# Substitutions in a nanobody designed against cytidine deaminase

Target, a cytidine deaminase from Alphaproteobacteria: MNDFLAELFDRAKQARGRAHAPYSRFPVGAALRAASGAVYAGANVENAAYPLGICAETSAIAAMVAGGDREILEILVLGPKRIAPCGACRQRMSEFAKGLVVVYLADESGNCSRHALSELLPHAFGPEALNGNADVEKC

Starting binder, a nanobody (VHH): EVQLVESGGGLVQPGRSLTLSCAASGFSVEDNYMGWYRQAPGKQRELVAAILYDLTYYADSVKGRFTISRDNAKNSIYLQMNSLRPEDTALYYCAATVFSRRVEQYWGQGTQVTVSS

Predicted structure:
């Protein structure tokens, strides 16, 4: 794991430790690197009224915008298992995408796969788009 | 010192192909965001294709016709442009986003591609 990916992983892990996930018991952290080089992190925040829940990716994006940045270069999502962002989270990331945005999907052991955001949006049908072509490596 | 030197531009007829090359120095293309941009007369600069590791991106206007590739041994990236159209006429730039103590973006001087009958 290079130093830049390790920083994203560490920041996502710290955020995940603060997640509010009492209903799913599935805490998720996210960390993104903006075009400025700044790193922003967030955790999922569940709500008893499920539609009011906020995913970790959205929390990180909100921190980015509040910090004055508007362009995502890469984002790491860390859960108990590697999971794909939902369609809403992918759309929120795409709002701040100006080209190749790298999405890392990581688990607690530090295994991760990397994906282009553009690959994830057009291939929302089934899990094969996430499993078939992604390298799995330690974060 | 970071340098990006493009080559391979020229005048071609519609339907033909060109390959652009970008030789990089001062950093490794292997682990940094690399891209091709273009700027047509009177238009804003637009991203055409990008590569990082094994991941690529293409603008919708060039998908299926253009291919970005990387040669780590030559520290270079390429843009294979097939089925060229008059609207592909532009000045093409190689660009890099390099991760160091800060994120820095570098540009080449550009190479002209003109597609006309």
């Amino acid at each position: 794991m290079n130093d830049f990916l390790a920083e994203l992983f560490d920041r996502a892990k710290q955020a995940r430790g603060r997640a509010h996930a009492p209903y799913s018991r599935f805490p998720v952290g996210a960390a993104l690197r903006a075009a400025s080089g700044a790193v922003y992190a967030g955790a999922n925040v569940e709500n008893a009224a499920y539609p009011l829940g906020i995913c970790a990716e959205t929390s990180a994006i909100a921190a980015m915008v509040a910090g004055g940045d508007r362009e995502i270069l890469e984002i790491l999502v860390l859960g108990p298992k590697r999971i794909a962002p939902c369609g809403a989270c992918r759309q929120r990331m795409s709002e701040f995408a100006k080209g190749l945005v790298v999405v890392y999907l990581a688990d607690e052991s530090g295994n991760c796969s990397r994906h282009a955001l553009s690959e994830l949006l057009p291939h929302a049908f089934g899990p094969e788009a996430l499993n078939g072509n992604a390298d799995v490596e330690k974060c | 010192e970071v340098q990006l030197v493009e080559s391979g531009g020229g005048l071609v007829q519609p339907g033909r192909s060109l390959t652009l090359s970008c030789a990089a120095s001062g950093f490794s293309v292997e682990d940094n965001y690399m891209g091709w941009y273009r700027q047509a007369p009177g238009k804003q600069r637009e991203l055409v294709a990008a590569i990082l590791y094994d991941l690529t991106y293409y603008a919708d206007s060039v998908k299926g016709r253009f291919t970005i590739s990387r040669d780590n041994a030559k520290n270079s990236i390429y843009l294979q442009m097939n089925s060229l159209r008059p609207e592909d006429t532009a000045l093409y730039y190689c660009a890099a986003t390099v991760f160091s103590r800060r994120v820095e973006q570098y540009w080449g001087q550009g190479t002209q591609v003109t597609v006309s009958s």

Residues are numbered sequentially along each chain, not by an antibody scheme. The target site combines nonpolar side chains (Phe4, Leu73, Leu100, Val102) with polar and charged ones (Asn2, Glu74, Tyr104, Arg114), mostly on strands and loops. The starting binder meets it chiefly through two loops, CDR2 and CDR3. All structures and outcomes here are computed predictions, and none has been checked by experiment.

Each variant is made from the running best, initially the starting binder, and compared with it.

## Variant 1: L55E and Y57T

In CDR2, binder Leu55 lies against target Leu100, Val102, Arg114, His115 and Ala116, while binder Tyr57 covers target Gly99 and Leu100. What happens when they become glutamate and threonine?

Result: Predicted affinity decreases sharply, and no reliable pose emerges. Burying a charge and removing a ring could each spoil the packing, but their effects cannot be separated.

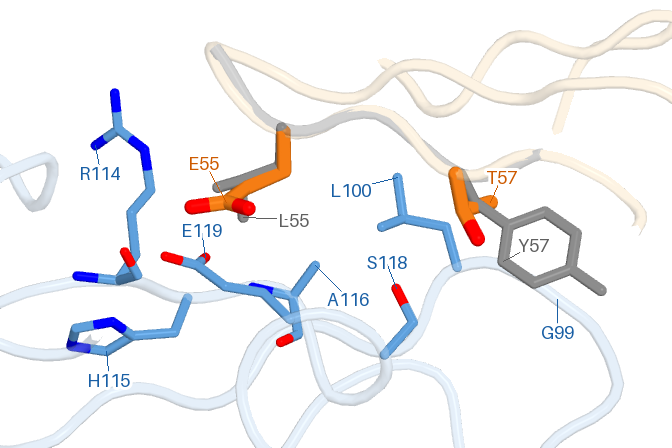
L55E and Y57T laid onto the earlier pose, with old side chains gray, new ones orange and target residues blue, including Gly99, Leu100 and Arg114. In every panel, a dashed line is a polar contact in that particular model; a bond that most other predictions lack is treated as absent in the text.

## Variant 2: S100W and V103L

In CDR3, binder Ser100 grazes target Phe4, and binder Val103 rests on target Gly37. How do larger nonpolar side chains fare?

Result: The pair is predicted to be neutral and is not kept. Trp100 contacts target Asn2 and Phe4, and Leu103 reaches target Arg33, Gly37 and Leu73. Binder Phe99 loses its contact with target Leu73, which may offset these gains.

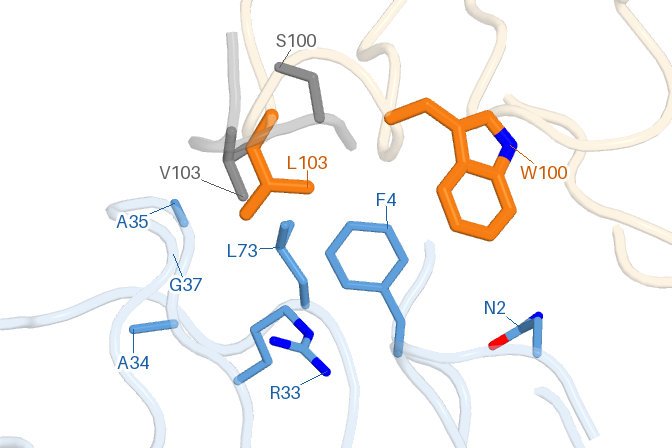
S100W and V103L with target Asn2, Phe4, Arg33, Gly37 and Leu73.

## Variant 3: A50V and Y53D

In CDR2, binder Ala50 only brushes target Leu100. Binder Tyr53 hydrogen-bonds to target Asn2 and leans on target Arg114. What do a branched valine at 50 and an acidic aspartate at 53 do?

Result: The variant ranks far worse and cannot be placed on the target with confidence. Losing the ring at 53 or crowding position 50 might be responsible.

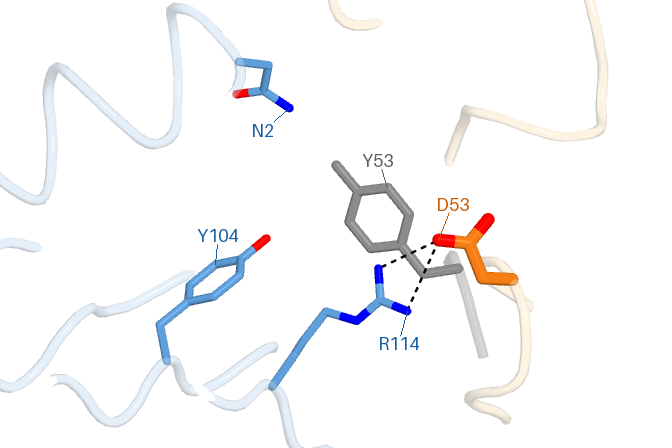
Y53D with target Asn2, Tyr104 and Arg114.

## Variant 4: Y33Q

Binder Tyr33, in CDR1, makes only marginal contact with target Leu100. What does a flexible glutamine change?

Result: Y33Q comes out ahead in the prediction and becomes the running best. Gln33 settles against target Leu100. A slimmer polar side chain may fit this spot more easily than a bulky ring.

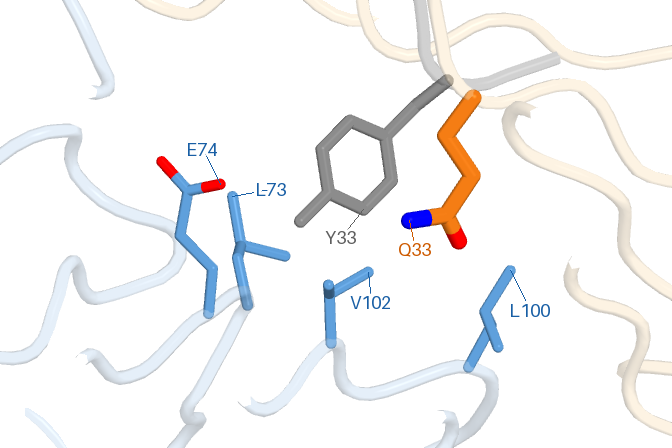
Y33Q with target Leu73, Glu74, Leu100 and Val102.

## Variant 5: D54P

Binder Asp54, in CDR2, forms a salt bridge with target Arg114. What is the effect of proline here?

Result: The substitution is predicted to be strongly deleterious, leaving no dependable pose. Proline removes the negative charge and restricts the backbone, so the cause could be the lost bridge, a distorted loop or both.

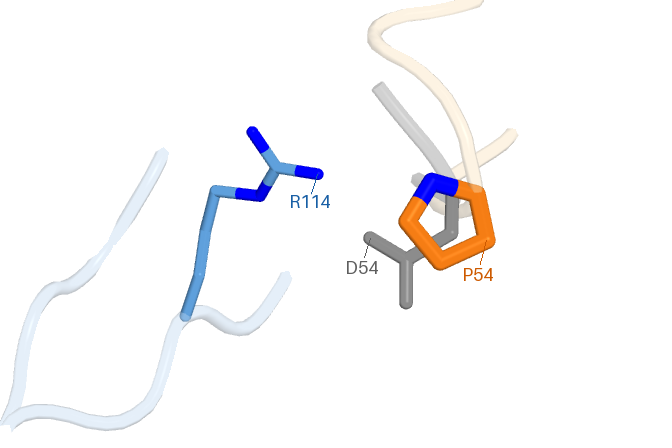
D54P with target Arg114.

## Variant 6: A50W

In the running best, binder Ala50 sits against target Leu100. How does tryptophan, with far more nonpolar surface, compare?

Result: A50W falls far behind in the prediction, and its placement is uncertain. The rigid double ring is probably too bulky for the space.

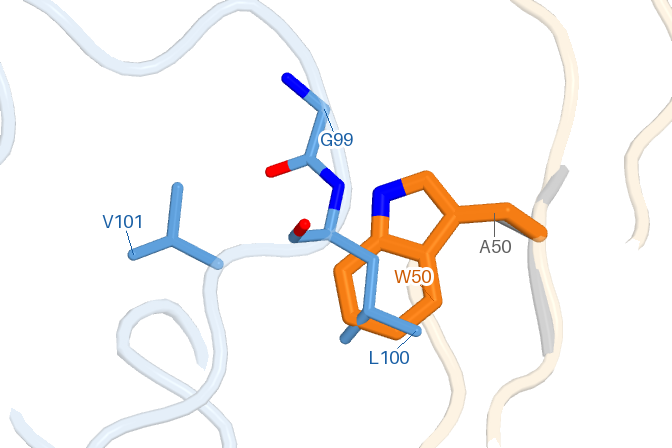
A50W laid onto the earlier pose, with target Gly99, Leu100 and Val101.

## Variant 7: Y53F and L55F

Binder Tyr53 lies along target Arg114, and binder Leu55 nestles among target Val102, Arg114, His115 and Ala116. What if both become phenylalanine?

Result: Predicted affinity decreases greatly, with no convincing pose. Position 53 loses a hydroxyl and position 55 gains a ring that may not fit, but this variant alone cannot assign the cost.

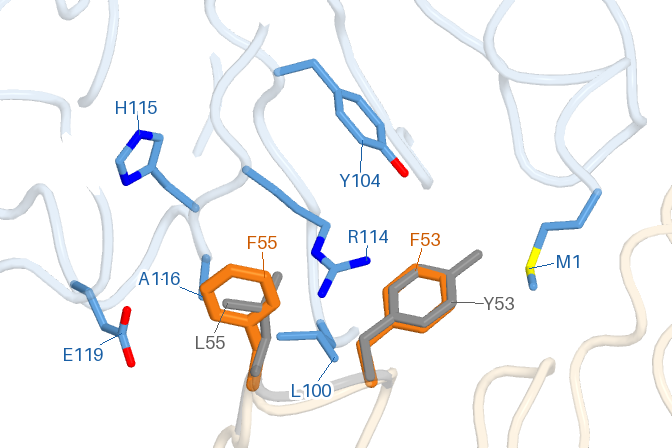
Y53F and L55F with target Leu100, Tyr104, Arg114, His115 and Ala116.

## Variant 8: L55K

Binder Leu55 offers a branched hydrocarbon to target Val102, Arg114, His115 and Ala116. How does a long, positively charged lysine do in its place?

Result: L55K is expected to hurt badly, and the complex is no longer modelled reliably. A charge is likely costly in this packed position, especially beside the positive target Arg114.

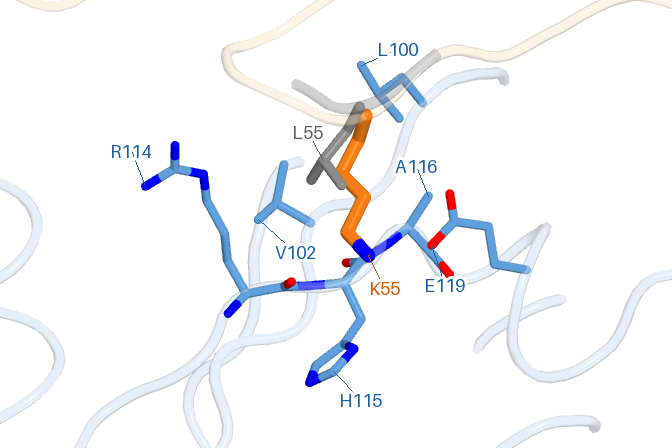
L55K laid onto the earlier pose, with target Val102, Arg114, His115 and Ala116.

## Variant 9: Y53F

The ring of binder Tyr53 rests on target Arg114. Does removing just its hydroxyl matter?

Result: The variant ranks about the same and is not kept. Phe53 still contacts target Arg114, so the ring appears sufficient. This points to L55F as the likely source of the loss in variant 7.

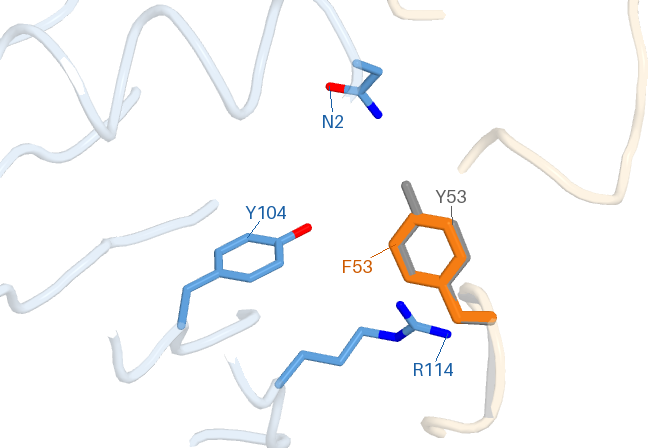
Y53F with target Asn2, Tyr104 and Arg114.

## Variant 10: A50E and Y57F

Binder Ala50 contacts target Leu100, and binder Tyr57 spans target Gly99 and Leu100. What follows from adding an acid at 50 and removing the hydroxyl at 57?

Result: Predicted affinity is essentially unchanged, so the running best stands. Glu50 touches target Leu100 and hydrogen-bonds to its backbone, while Phe57 keeps the ring's contacts. Binder Gln33 loses its packing against target Leu100, so gains and losses may cancel.

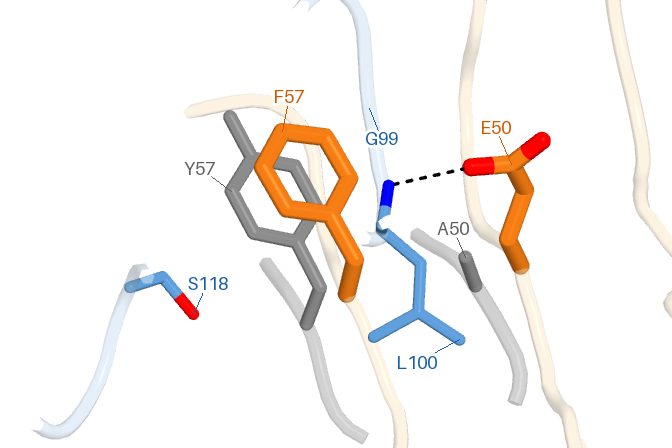
A50E and Y57F with target Gly99, Leu100 and Ser118.

## Variant 11: L55V and Y57F

Binder Leu55 meets target Val102, Arg114, His115 and Ala116, while binder Tyr57 covers target Gly99 and Leu100. How does a shorter valine at 55 fare alongside phenylalanine at 57?

Result: The pair ranks worse. Val55 keeps leucine's partners and adds target Leu100, and Phe57 keeps tyrosine's, so the contacts do not explain the loss. Since Y57F is tolerated in variant 10, a poorer fit of valine is the likelier cause, though it is not isolated.

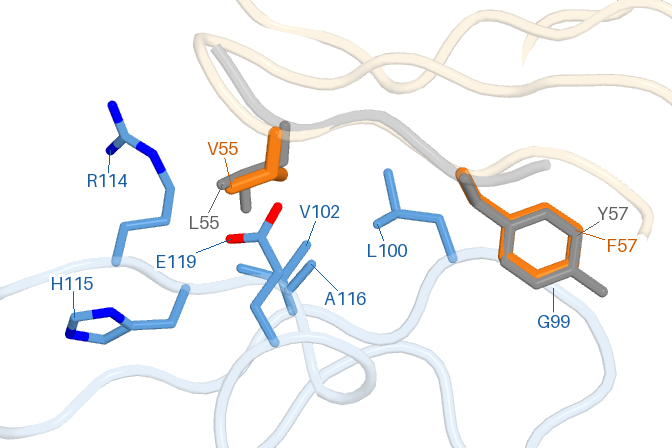
L55V and Y57F with target Gly99, Leu100, Val102 and Arg114.

## Variant 12: L52R and T97I

Binder Leu52, in CDR2, skims target Leu100 and Val102. Binder Thr97, in CDR3, hardly reaches target Leu73. What do a charged arginine and a nonpolar isoleucine change?

Result: Predicted affinity increases greatly, and this becomes the running best. Arg52 forms a salt bridge with target Glu74, and Ile97 presses against target Leu73. Binder Tyr53 also gains packing with target Val102 and Tyr104, plus a hydrogen bond to the latter. Each substitution plausibly helps by matching its neighbour's chemistry, but neither can be credited alone.

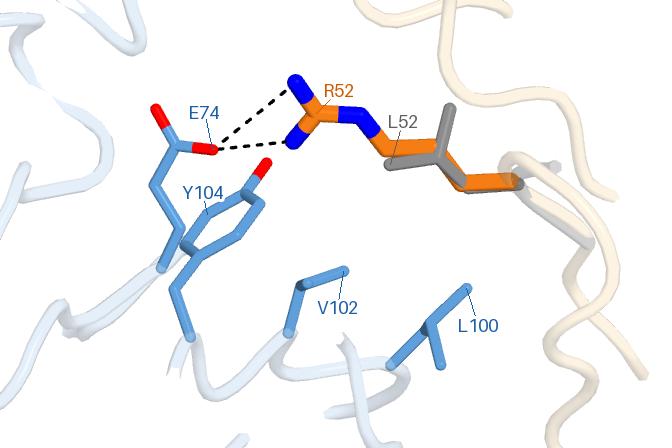
L52R with target Glu74, Leu100, Val102 and Tyr104.

## Variant 13: Y57R

Binder Tyr57 lies over the target loop at Gly99 and Leu100. What happens when arginine replaces the ring?

Result: Y57R comes out level in the prediction and is not adopted. Arg57 keeps both contacts, adds target Ser118 and hydrogen-bonds to the backbone of target Ala97 and Gly99. Binder Gln33 gains a hydrogen bond to the backbone of target Leu100, and binder Val103 reaches target Arg33. The cost of drawing arginine out of water may balance these additions.

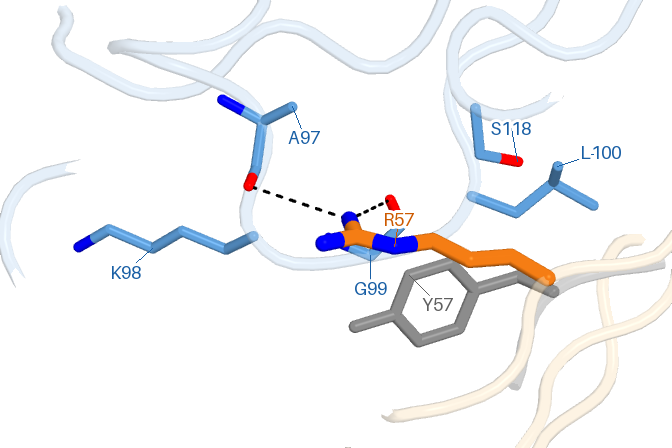
Y57R with target Ala97, Gly99, Leu100 and Ser118.

## Variant 14: R102M

Binder Arg102, in CDR3, has only glancing contact with target Phe4. Does nonpolar methionine make a difference?

Result: The substitution is predicted to be neutral, and Arg102 stays. Met102 likewise only grazes target Phe4, suggesting a position too peripheral to matter much.

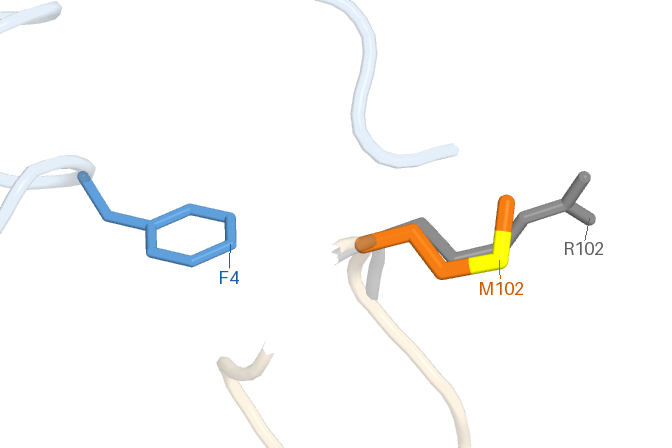
R102M with target Phe4.

## Variant 15: Y53F

Binder Tyr53 now contacts target Val102, Tyr104 and Arg114, with a hydrogen bond to Tyr104. What does losing its hydroxyl do in this setting?

Result: Predicted affinity holds steady, and Tyr53 is retained. Phe53 keeps target Val102 and Arg114 but loses both interactions with target Tyr104. The hydrogen bond seems to add little, perhaps because water offers a comparable partner.

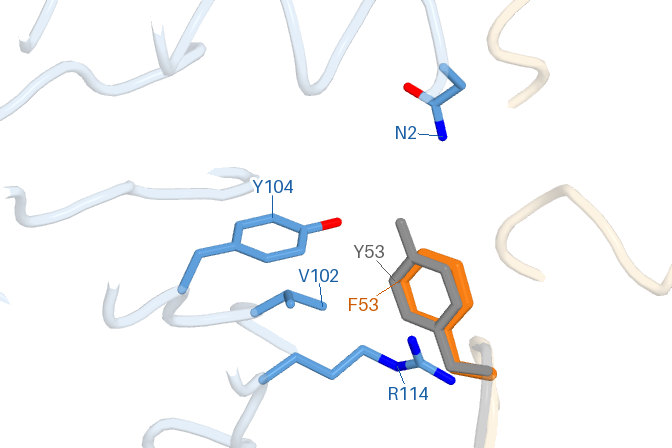
Y53F with target Asn2, Val102, Tyr104 and Arg114.

## Variant 16: Q33N

Binder Gln33 rests against target Leu100. How does asparagine, one carbon shorter, compare?

Result: The two rank about equally, so Gln33 stays. Asn33 scarcely reaches target Leu100, which suggests that the gain from Y33Q owes more to removing tyrosine than to making this contact.

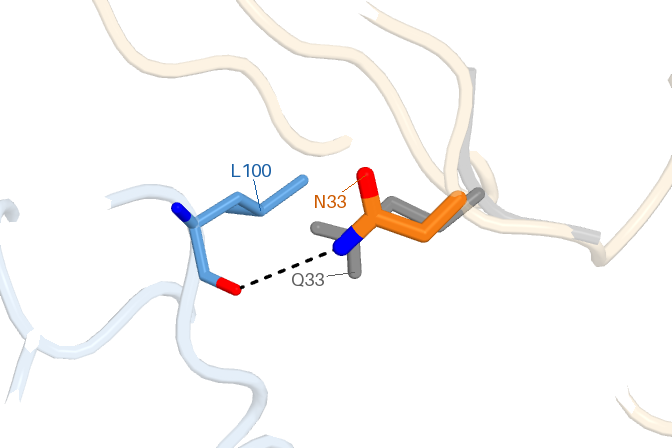
Q33N with target Leu100.

## Variant 17: I51L and R102S

Binder Ile51, in CDR2, brushes target Leu100, as binder Arg102 does target Phe4. What comes of leucine at 51 and a small serine at 102?

Result: The pair is expected neither to help nor to hurt, and is not kept. Both new residues remain marginal. Binder Arg52 gains contact with target Val102, while binder Asp54 lies near the like-charged target Asp135, effects that may offset each other.

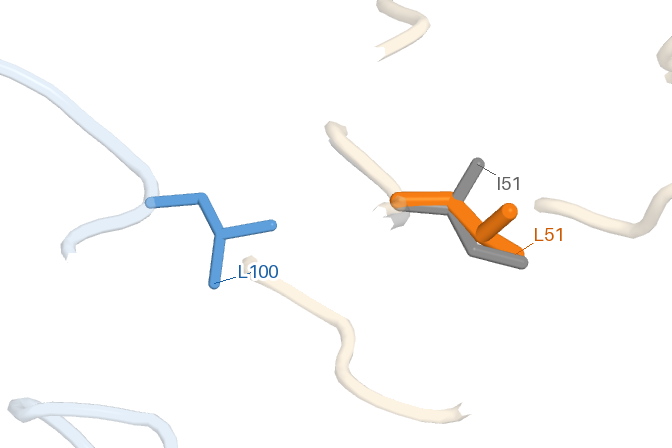
I51L with target Leu100.

## Variant 18: I51V and I97P

Binder Ile51 lies at the fringe of target Leu100, and binder Ile97 sits against target Leu73. What happens with valine at 51 and proline at 97?

Result: The variant comes out far behind in the prediction. Val51 remains marginal, and Pro97 has no consistent target contact. Lost packing or a reshaped CDR3 is a plausible cause, although I51V may contribute.

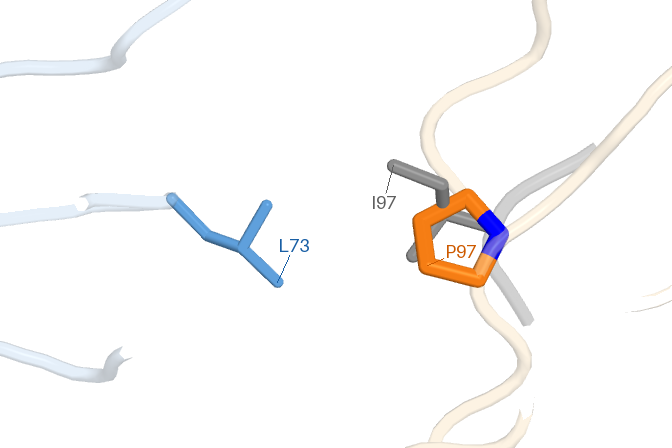
I97P with target Leu73.

## The final design

The overall best is variant 12, which carries Y33Q, L52R and T97I. It ranks far better than the start, and its interface is predicted with confidence.

Final sequence: EVQLVESGGGLVQPGRSLTLSCAASGFSVEDNQMGWYRQAPGKQRELVAAIRYDLTYYADSVKGRFTISRDNAKNSIYLQMNSLRPEDTALYYCAAIVFSRRVEQYWGQGTQVTVSS

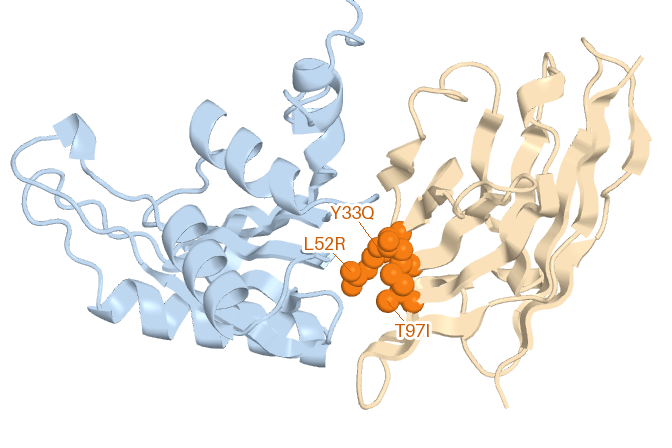
The final complex, with the target pale blue, the binder pale orange and the side chains changed by Y33Q, L52R and T97I as orange spheres.

## What this target wants from a binder

The predictions favor an interface centred on CDR2. Binder position 55 prefers leucine against target Val102, Arg114, His115 and Ala116; every variant with a charged, aromatic or shorter residue there ranks worse. Position 53 suits an aromatic ring against target Arg114, with the hydroxyl optional. Position 57, over target Gly99 and Leu100, accepts tyrosine or arginine, and apparently phenylalanine.

The largest predicted gain pairs a positive charge at binder position 52, facing target Glu74, with a nonpolar side chain at 97, facing target Leu73. Binder Phe99 completes that patch against target Phe4 and Leu73. At binder position 33, an amide side chain is favored over tyrosine.

The predictions argue against tryptophan at binder position 50 and proline at 54. Aspartate at 53 and proline at 97 are also suspect, though each is seen only with a second substitution. Extra contacts from binder positions 57, 100 and 103 bring no clear predicted gain, so a new contact does not by itself make a better design.